# Side-chain swaps in an antibody against a RelE/StbE toxin

The target was an mRNA interferase toxin of the RelE/StbE family, from a type II toxin-antitoxin system of candidate phyla bacteria.

Target sequence: MEIIYTSKFRREYKRLPDKIKSIAEQNEKVFRDNPFNPALDTHKLHGRLKEFWSFSIGYKYRIIFEFANKDTAYFHSTGNHDIYQ

Starting antibody Fv: VH: QVQLVQSGAEVKKPGASVKVSCKASGYTFTDYYINWMRQAPGQGLEWMGWIHVAAEYTTYADKFQGRVTFTLDTSISTAYMELSRLRSDDTAVYYCARMPFGDGQYYIDKWGQGTLVTVSS VL: DVVMTQSPLSLPVTLGQPASISCRSSQSLLSSIAITRLHWYLQKPGQSPQLLIYLVSNRGWGVPDRFSGSGSGTDFTLKISRVEAEDVGVYYCMQSSHLPPTFGQGTKLEIK

Backbone model:
């Protein structure tokens, strides 16, 4: 799985606590191998975000992403509960 | 009335392939994984893999990698499992089963009735 | 793969008496999101498996309250407070915290 990072994701990632960044790096490796590994708790979003997905990077933190194709994902947003708007 | 209805029993020769169907009804097909398991006579349950229906993303157990293929026809809410190069030790009852994704729960909540596949020379 | 070990493998029980089944995993089943994904299934004679307990201790839909689950980490237990004739079958634990999901060997419960 290839990952493309948006400018929004990069800005939000910089604001994550250091302990969350460490978990995010580890879970990104898991995601690259299988985005549906149960360890990630990947799920599809609803409402305004219905074309997007999220997976856990520990505690209440998540990454919002979408599939560009079967081999590529865009990481759009990350943070605590507020990333759902 | 959630149902998973599988195709009928099959008898195959070694080296052949088998394709088992699993038709879902009574729920939104794309909200679930479809798992495939098998159970050899008198034996326990063995996980063969799953397909994430909405993403059409497959995960195969290492033991079956290269011999098994999961496909979907979402227009008729049906999943398929095809196992090739059959051997006598592939004789088993094959099950499809749904599993929700979301809320972090990941448990199988409904099983198909099973499909006996007998591989004999 | 995570190995799930059930004990006992054969469980003869007198009708109306309690029964207990142990399931032990080779790795902790506590996930990074603090959820323990250990489930129990019952396969009655001639039937498909059916959900009994999910997430350690939650009863599936329509499951009688004489069934209870407990445990944490690597050690889990299914209890039946009073065995009835309809409880005969093979009980499986299953973990879905790790890929691939894996089952225990099964425990065959019989009325003696």
């Amino acid at each position: 799985m290839e990952i493309i990072y948006t400018s929004k994701f990069r800005r939000e990632y910089k604001r994550l606590p250091d302990k969350i960044k460490s978990i995010a790096e580890q879970n990104e490796k898991v995601f690259r191998d299988n985005p549906f590994n149960p360890a990630l708790d990947t799920h599809k979003l609803h409402g305004r975000l219905k074309e997007f997905w999220s997976f856990s990077i520990g505690y209440k933190y998540r990454i919002i992403f979408e599939f560009a194709n079967k081999d590529t994902a865009y990481f759009h947003s990350t943070g605590n509960h507020d990333i759902y708007q | 009335q959630v149902q998973l209805v599988q195709s009928g029993a099959e008898v195959k020769k070694p080296g052949a392939s088998v394709k088992v169907s699993c038709k879902a009804s009574g729920y939104t097909f794309t909200d679930y994984y479809i798992n495939w398991m098998r159970q050899a006579p008198g034996q326990g349950l063995e996980w063969m893999g799953w397909i994430h229906v909405a993403a059409e993303y497959t995960t195969y157990a290492d033991k079956f990698q290269g011999r098994v293929t999961f496909t979907l026809d979402t227009s008729i809410s049906t999943a398929y499992m095809e196992l090739s190069r059959l051997r006598s030790d592939d004789t088993a009852v094959y099950y499809c089963a749904r599993m929700p994704f979301g809320d972090g729960q990941y448990y199988i909540d409904k099983w198909g009735q099973g499909t006996l596949v007998t591989v004999s020379s | 793969d995570v190995v799930m070990t059930q004990s006992p493998l054969s469980l003869p029980v007198t009708l109306g008496q309690p029964a207990s089944i142990s399931c032990r995993s080779s790795q902790s089943l506590l996930s990074s999101i603090a959820i323990t994904r250990l489930h129990w299934y019952l396969q009655k004679p001639g039937q498909s498996p059916q959900l009994l307990i999910y997430l350690v201790s939650n009863r599936g839909w329509g499951v009688p309250d004489r069934f209870s689950g407990s445990g944490s980490g690597t050690d889990f237990t299914l209890k039946i407070s009073r065995v009835e004739a309809e409880d005969v079958g093979v009980y499986y634990c299953m973990q879905s915290s790790h890929l691939p999901p894996t089952f225990g060997q099964g425990t065959k419960l019989e009325i003696k």

HC and LC mark the antibody's heavy and light chains, and residues without either label belong to the target. Numbering is sequential along each chain and follows no antibody scheme. All structures and outcomes here were computed, and none was tested in the laboratory.

The site centered on the target's stretch from N34 to K44, together with W53 on a strand. HC Y33, HC H52, HC A55 and HC Y57 gathered around F36, while HC W50, HC Y106 and LC L99 surrounded P38. The CDR-H3 and CDR-L1 loops met the acidic D41.

## 1. HC D103->P

HC D103, in CDR-H3, only grazed D41. With proline there, the variant ranked worse than the start and had no reliably predicted binding position. Proline removes a charge and restricts the backbone, but there were no dependable contacts to explain the drop.

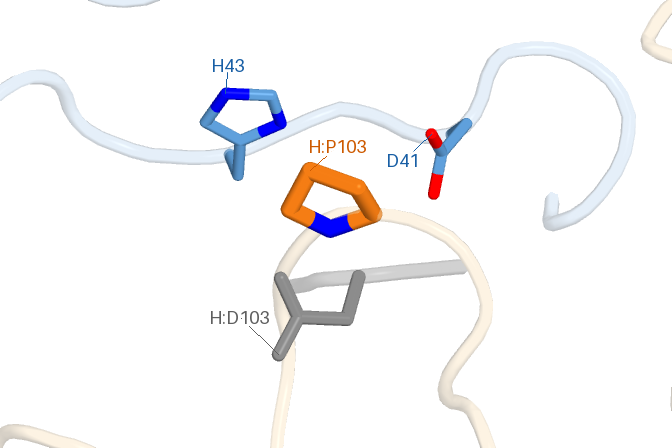
HC D103->P near target D41 and H43, with the old side chain in gray, the new one in orange and target residues in blue. Here and below, any dashes link polar atoms that lie close in one sampled model; the discussion ignores those that don't recur across predictions.

## 2. HC D103->F

The same aspartate at the edge of D41 became phenylalanine. This variant scored below the start. Its placement was also uncertain, so a poor fit for the bulky ring was only a guess.

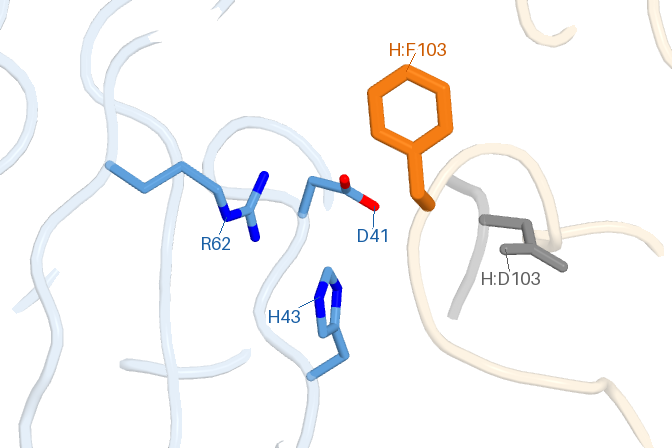
HC D103->F with target D41, H43 and R62.

## 3. HC Y33->F and HC D103->P

HC Y33, which lay against F36 from CDR-H1, lost its hydroxyl, and proline again replaced the aspartate near D41. The pair ranked about level with the start and was not kept.

HC F33 still met F36, HC P103 rested on D41 and H43, and HC Y57 reached N34. However, HC A55 left W53 and HC G104 lost its backbone hydrogen bond to D41, so gains and losses may have canceled.

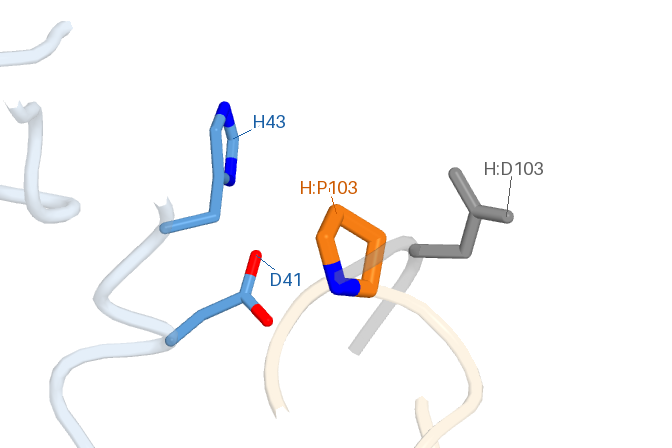
HC D103->P with target D41 and H43.

## 4. HC Y33->F and LC A34->G

The tyrosine against F36 again became phenylalanine, while LC A34, a CDR-L1 residue without lasting target contact, became glycine. The variant ranked better and became the best design so far.

HC F33 stayed on F36, and LC G34 made no stable contact. The HC D103 backbone gained a hydrogen bond to H43, while HC Y106 lost one to T42. A less polar ring or a more flexible loop could have helped, but neither swap was tested alone.

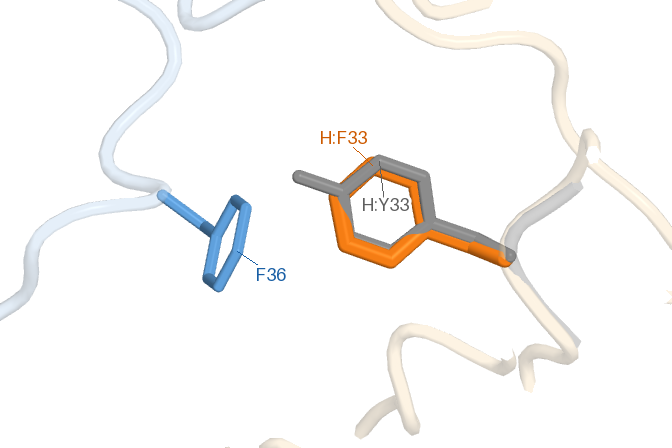
HC Y33->F with target F36.

## 5. HC F33->Y and LC L99->N

HC F33, on F36, returned to tyrosine, and asparagine replaced LC L99, which touched N34, N37 and P38 from CDR-L3. The variant scored far below the best design so far, with no dependable arrangement on the target. Since the start had accommodated tyrosine, losing leucine's nonpolar packing was the likelier cause, though unproven.

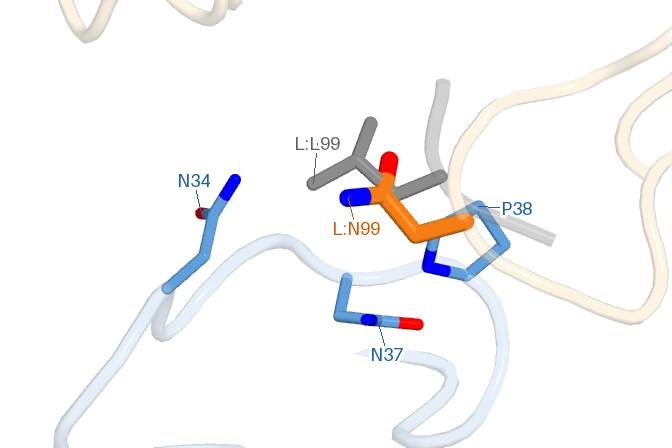
LC L99->N with target N34, N37 and P38.

## 6. HC T59->Y and HC G104->R

HC T59 in CDR-H2 hydrogen-bonded to N34, and the backbone of HC G104 in CDR-H3 did so to D41. With both enlarged, the variant ranked far worse and could not be placed with confidence. Either large side chain might have crowded a close polar contact.

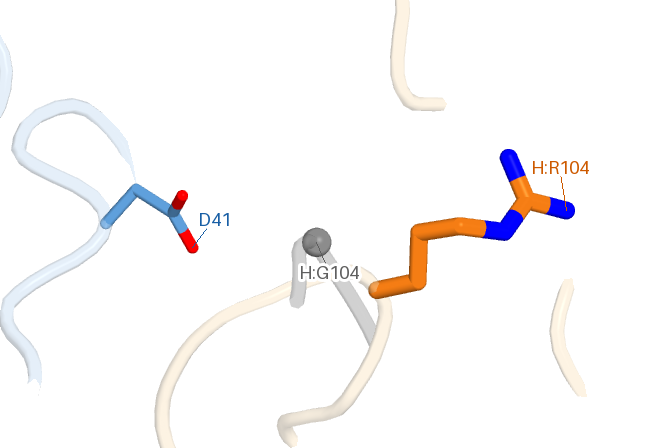
HC G104->R with target D41.

## 7. HC G102->I and HC D103->P

In CDR-H3, HC G102 brushed D41, T42 and H43, and HC D103 made a backbone hydrogen bond to H43. The double swap scored below the best design so far.

HC I102 found no consistent partner, and HC P103 leaned on H43. HC Y106 regained its bond to T42, but LC R37 lost its packing against P38. The loop may have needed glycine's flexibility, although the two effects were not separated.

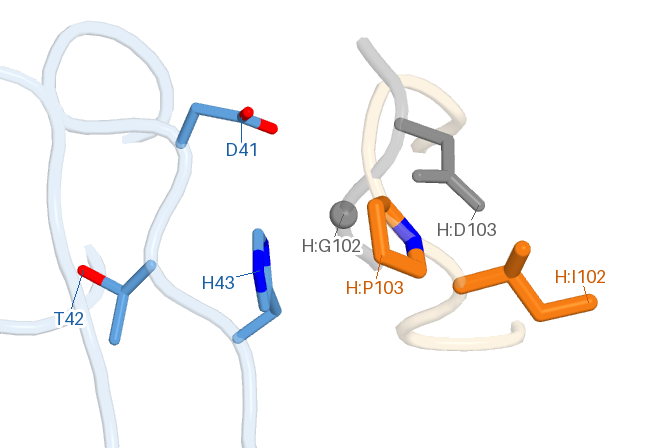
HC G102->I and HC D103->P with target D41, T42 and H43.

## 8. HC A54->V and HC F101->A

HC A54 in CDR-H2 scarcely reached W53, and HC F101 in CDR-H3 only skimmed T42 and K44. This variant scored above the best design so far, and both swaps were carried forward.

HC V54 nestled against K44 and W53, while HC A101 stayed marginally near T42 and HC D103 lost its bond to H43. Valine's extra methyl groups plausibly filled space beside the tryptophan, though removing an underused ring may also have helped.

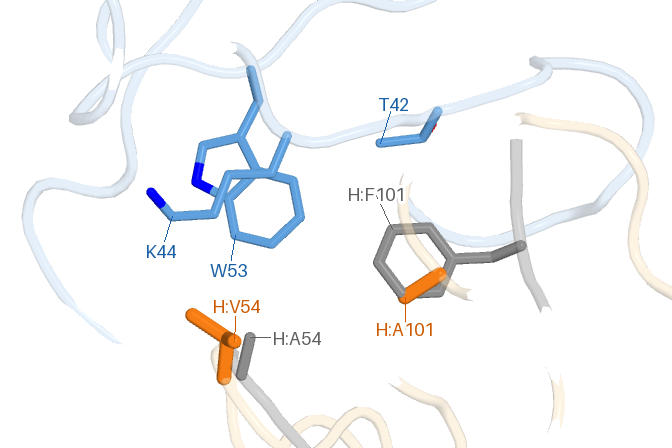
HC A54->V and HC F101->A with target T42, K44 and W53.

## 9. HC F33->R

Arginine replaced the CDR-H1 phenylalanine that lay against F36. The variant ranked worse. HC R33 lost that contact and only grazed T42, suggesting that a flexible, charged side chain was a poor substitute for a ring beside F36.

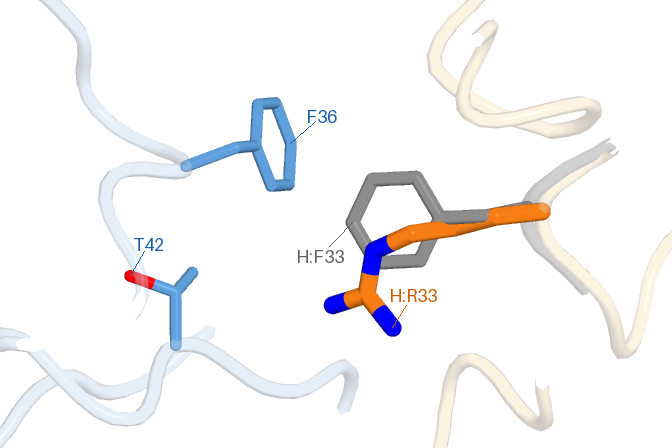
HC F33->R with target F36 and T42.

## 10. HC Y57->F and LC I33->V

HC Y57 in CDR-H2 covered N34, P35 and F36, while LC I33 in CDR-L1 touched D41. Trimming both left the ranking essentially unchanged, and neither swap was kept.

Both new residues retained those contacts, and HC F57 added M1, though HC V54 parted from W53. The missing hydroxyl and methyl groups apparently mattered little when removed together.

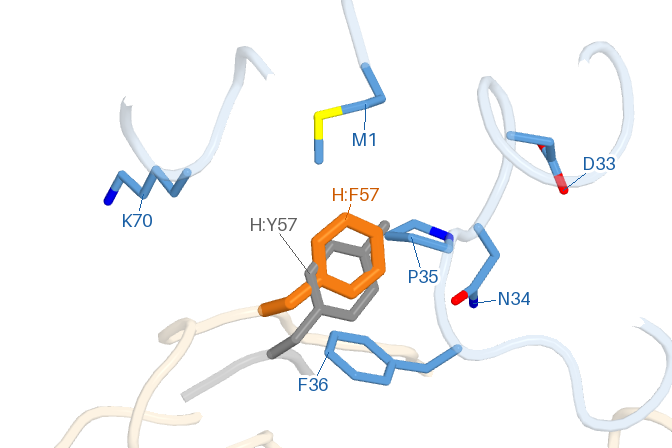
HC Y57->F with target M1, D33, N34, P35, F36 and K70.

## 11. HC Y57->F and HC T59->F

Phenylalanine replaced both HC Y57, lying across N34 to F36, and HC T59, hydrogen-bonded to N34. The variant scored far below the best design so far.

HC F57 met only M1 and P35, and HC F59 hardly reached N34. HC V54 left W53 and HC A55 left F36, although HC Y106 gained a bond to the F36 backbone. Because HC F57 was tolerated in variant 10, suspicion fell on HC F59, whose bulky ring could not replace threonine's hydrogen bond.

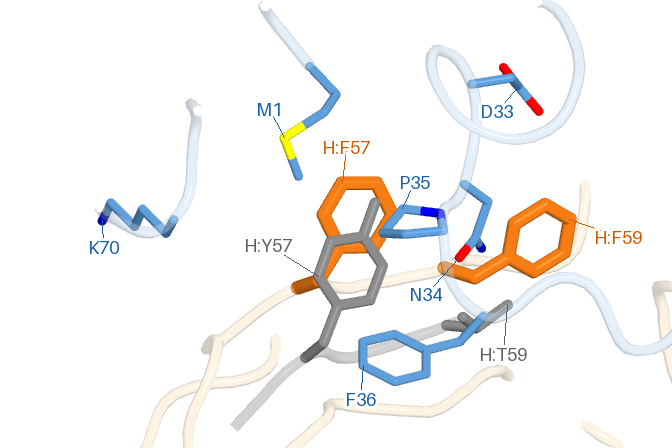
HC Y57->F and HC T59->F with target M1, D33, N34, P35, F36 and K70.

## 12. HC Y106->L and LC L99->S

HC Y106 in CDR-H3 pressed on P38 and, in the best design so far, hydrogen-bonded to the T42 backbone. LC L99 touched N34, N37 and P38. With both shortened, the variant ranked far worse, and no trustworthy complex emerged. Thinning the cover around P38 from both chains was a plausible cause.

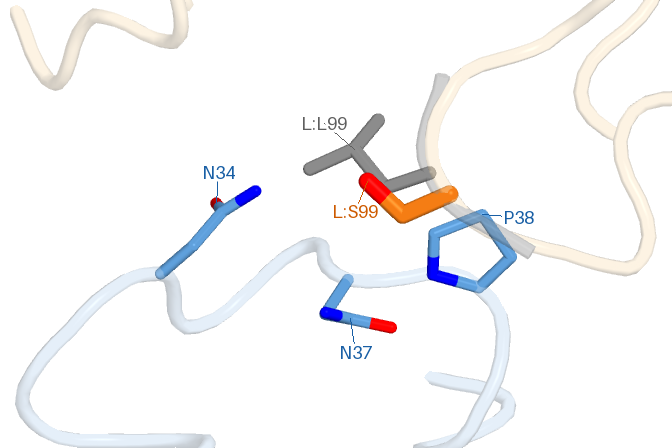
LC L99->S with target N34, N37 and P38.

## 13. HC V54->E and HC Y106->R

Charged residues replaced HC V54, against K44 and W53, and HC Y106, against P38 and T42. The variant scored far below the best design so far, and its position on the target was unresolved. Glutamate could in principle pair with K44, but burying charge beside W53 or P38 may have cost too much.

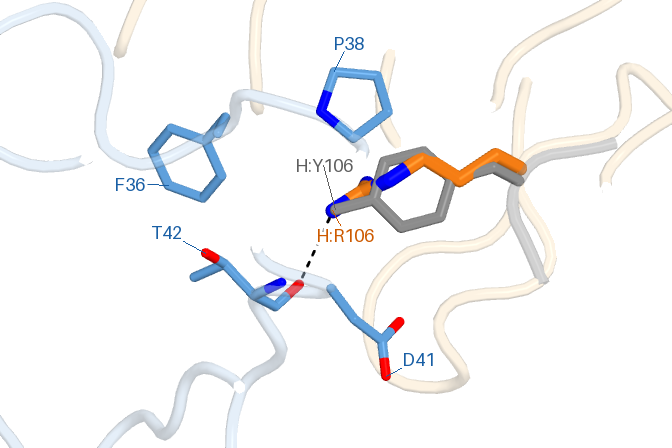
HC Y106->R with target F36, P38, D41 and T42.

## 14. HC W50->Y

HC W50, the CDR-H2 tryptophan resting on P38, became tyrosine. This single swap ranked far worse.

HC Y50 gave up P38 and hydrogen-bonded to the F36 backbone. HC Y106 also bonded there, HC G102 formed a backbone bond with K44, and HC V54 lost W53. The added hydrogen bonds apparently could not make up for losing a broad aromatic face against proline.

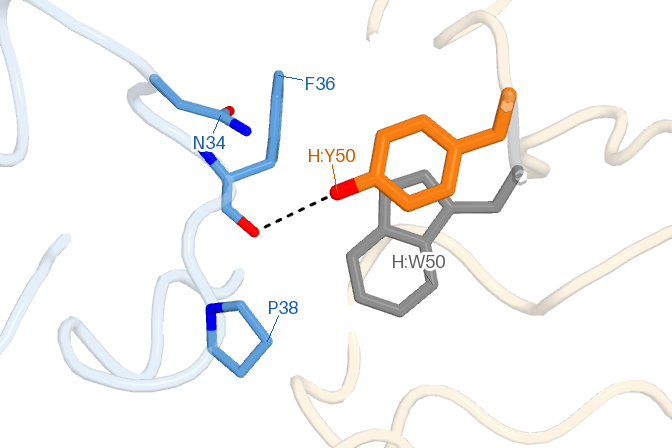
HC W50->Y with target N34, F36 and P38.

## 15. HC D103->P

Proline replaced HC D103, which by this stage had no persistent target contact. The variant ranked better and became the best design so far.

HC P103 settled against H43 with no contacts lost elsewhere. The same swap had hurt the starting design, so its value depended on its surroundings. Perhaps the intervening swaps, including nearby HC F101->A, let the loop accept a rigid residue.

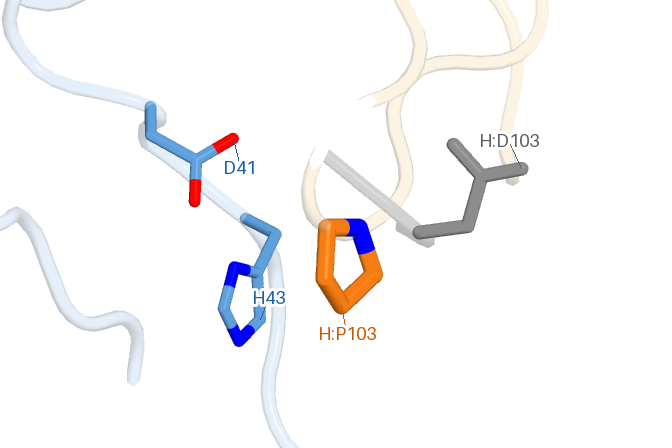
HC D103->P with target D41 and H43.

## 16. HC F33->A and HC A55->M

HC F33, on F36, shrank to alanine, while HC A55, touching F36 and W53 from CDR-H2, grew to methionine. The variant scored far below the best design so far.

HC A33 held no stable contact, and HC M55 reached F67, N69 and K70 instead of the earlier aromatic pair. HC H52 lost W53, HC V54 lost K44 and LC L99 lost N34. A gap beside F36, crowding by methionine or both may have shifted the antibody.

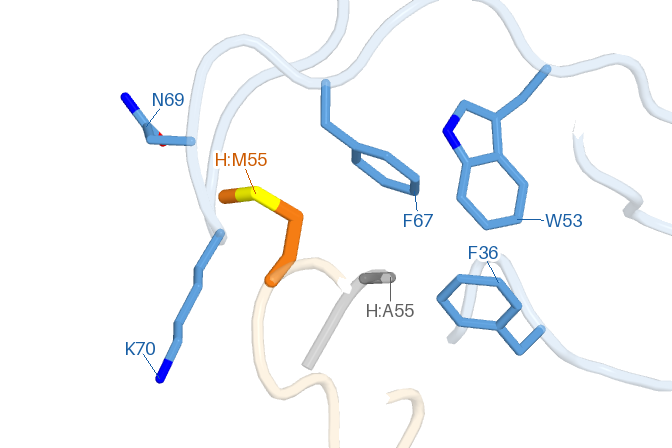
HC A55->M with target F36, W53, F67, N69 and K70.

## The final design

Variant 15 was the best overall: VH: QVQLVQSGAEVKKPGASVKVSCKASGYTFTDYFINWMRQAPGQGLEWMGWIHVVAEYTTYADKFQGRVTFTLDTSISTAYMELSRLRSDDTAVYYCARMPAGPGQYYIDKWGQGTLVTVSS VL: DVVMTQSPLSLPVTLGQPASISCRSSQSLLSSIGITRLHWYLQKPGQSPQLLIYLVSNRGWGVPDRFSGSGSGTDFTLKISRVEAEDVGVYYCMQSSHLPPTFGQGTKLEIK

It carried HC Y33->F, HC A54->V, HC F101->A, HC D103->P and LC A34->G, and ranked far better than the start. Its confidently predicted interface also included a salt bridge from LC R37 to D41 and a hydrogen bond from the HC E56 backbone to K70.

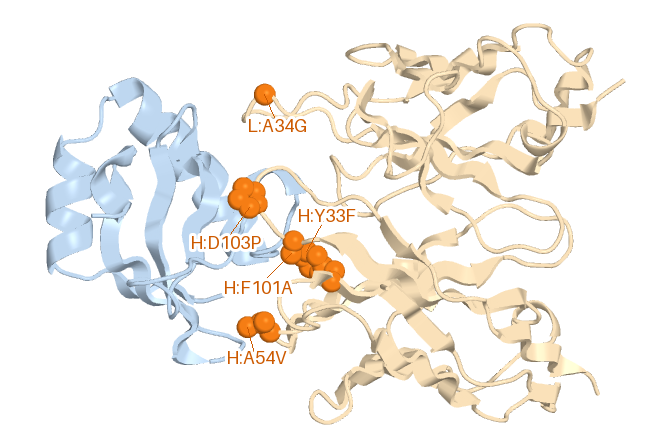
The final complex, with the target in pale blue, the antibody in pale orange and side chains that differ from the start as orange spheres.

## What the target wanted

The predictions favored nonpolar cover for P38 from HC W50, HC Y106 and LC L99, with the clearest evidence for the tryptophan. Around F36 and W53, they favored aromatic rings at HC 33 and HC 57 and compact nonpolar residues at HC 54 and HC 55. The preferred design also kept a small hydrogen-bonding residue at HC 59 and glycines at HC 102 and HC 104. Proline at HC 103 suited H43, but improved the ranking only with the other retained swaps in place.

The predictions argued against replacing HC W50 with tyrosine or HC F33 with arginine. Less directly, paired swaps warned against charged or polar residues at the other packing positions, and against bulk at HC 55, HC 59 or those CDR-H3 glycines.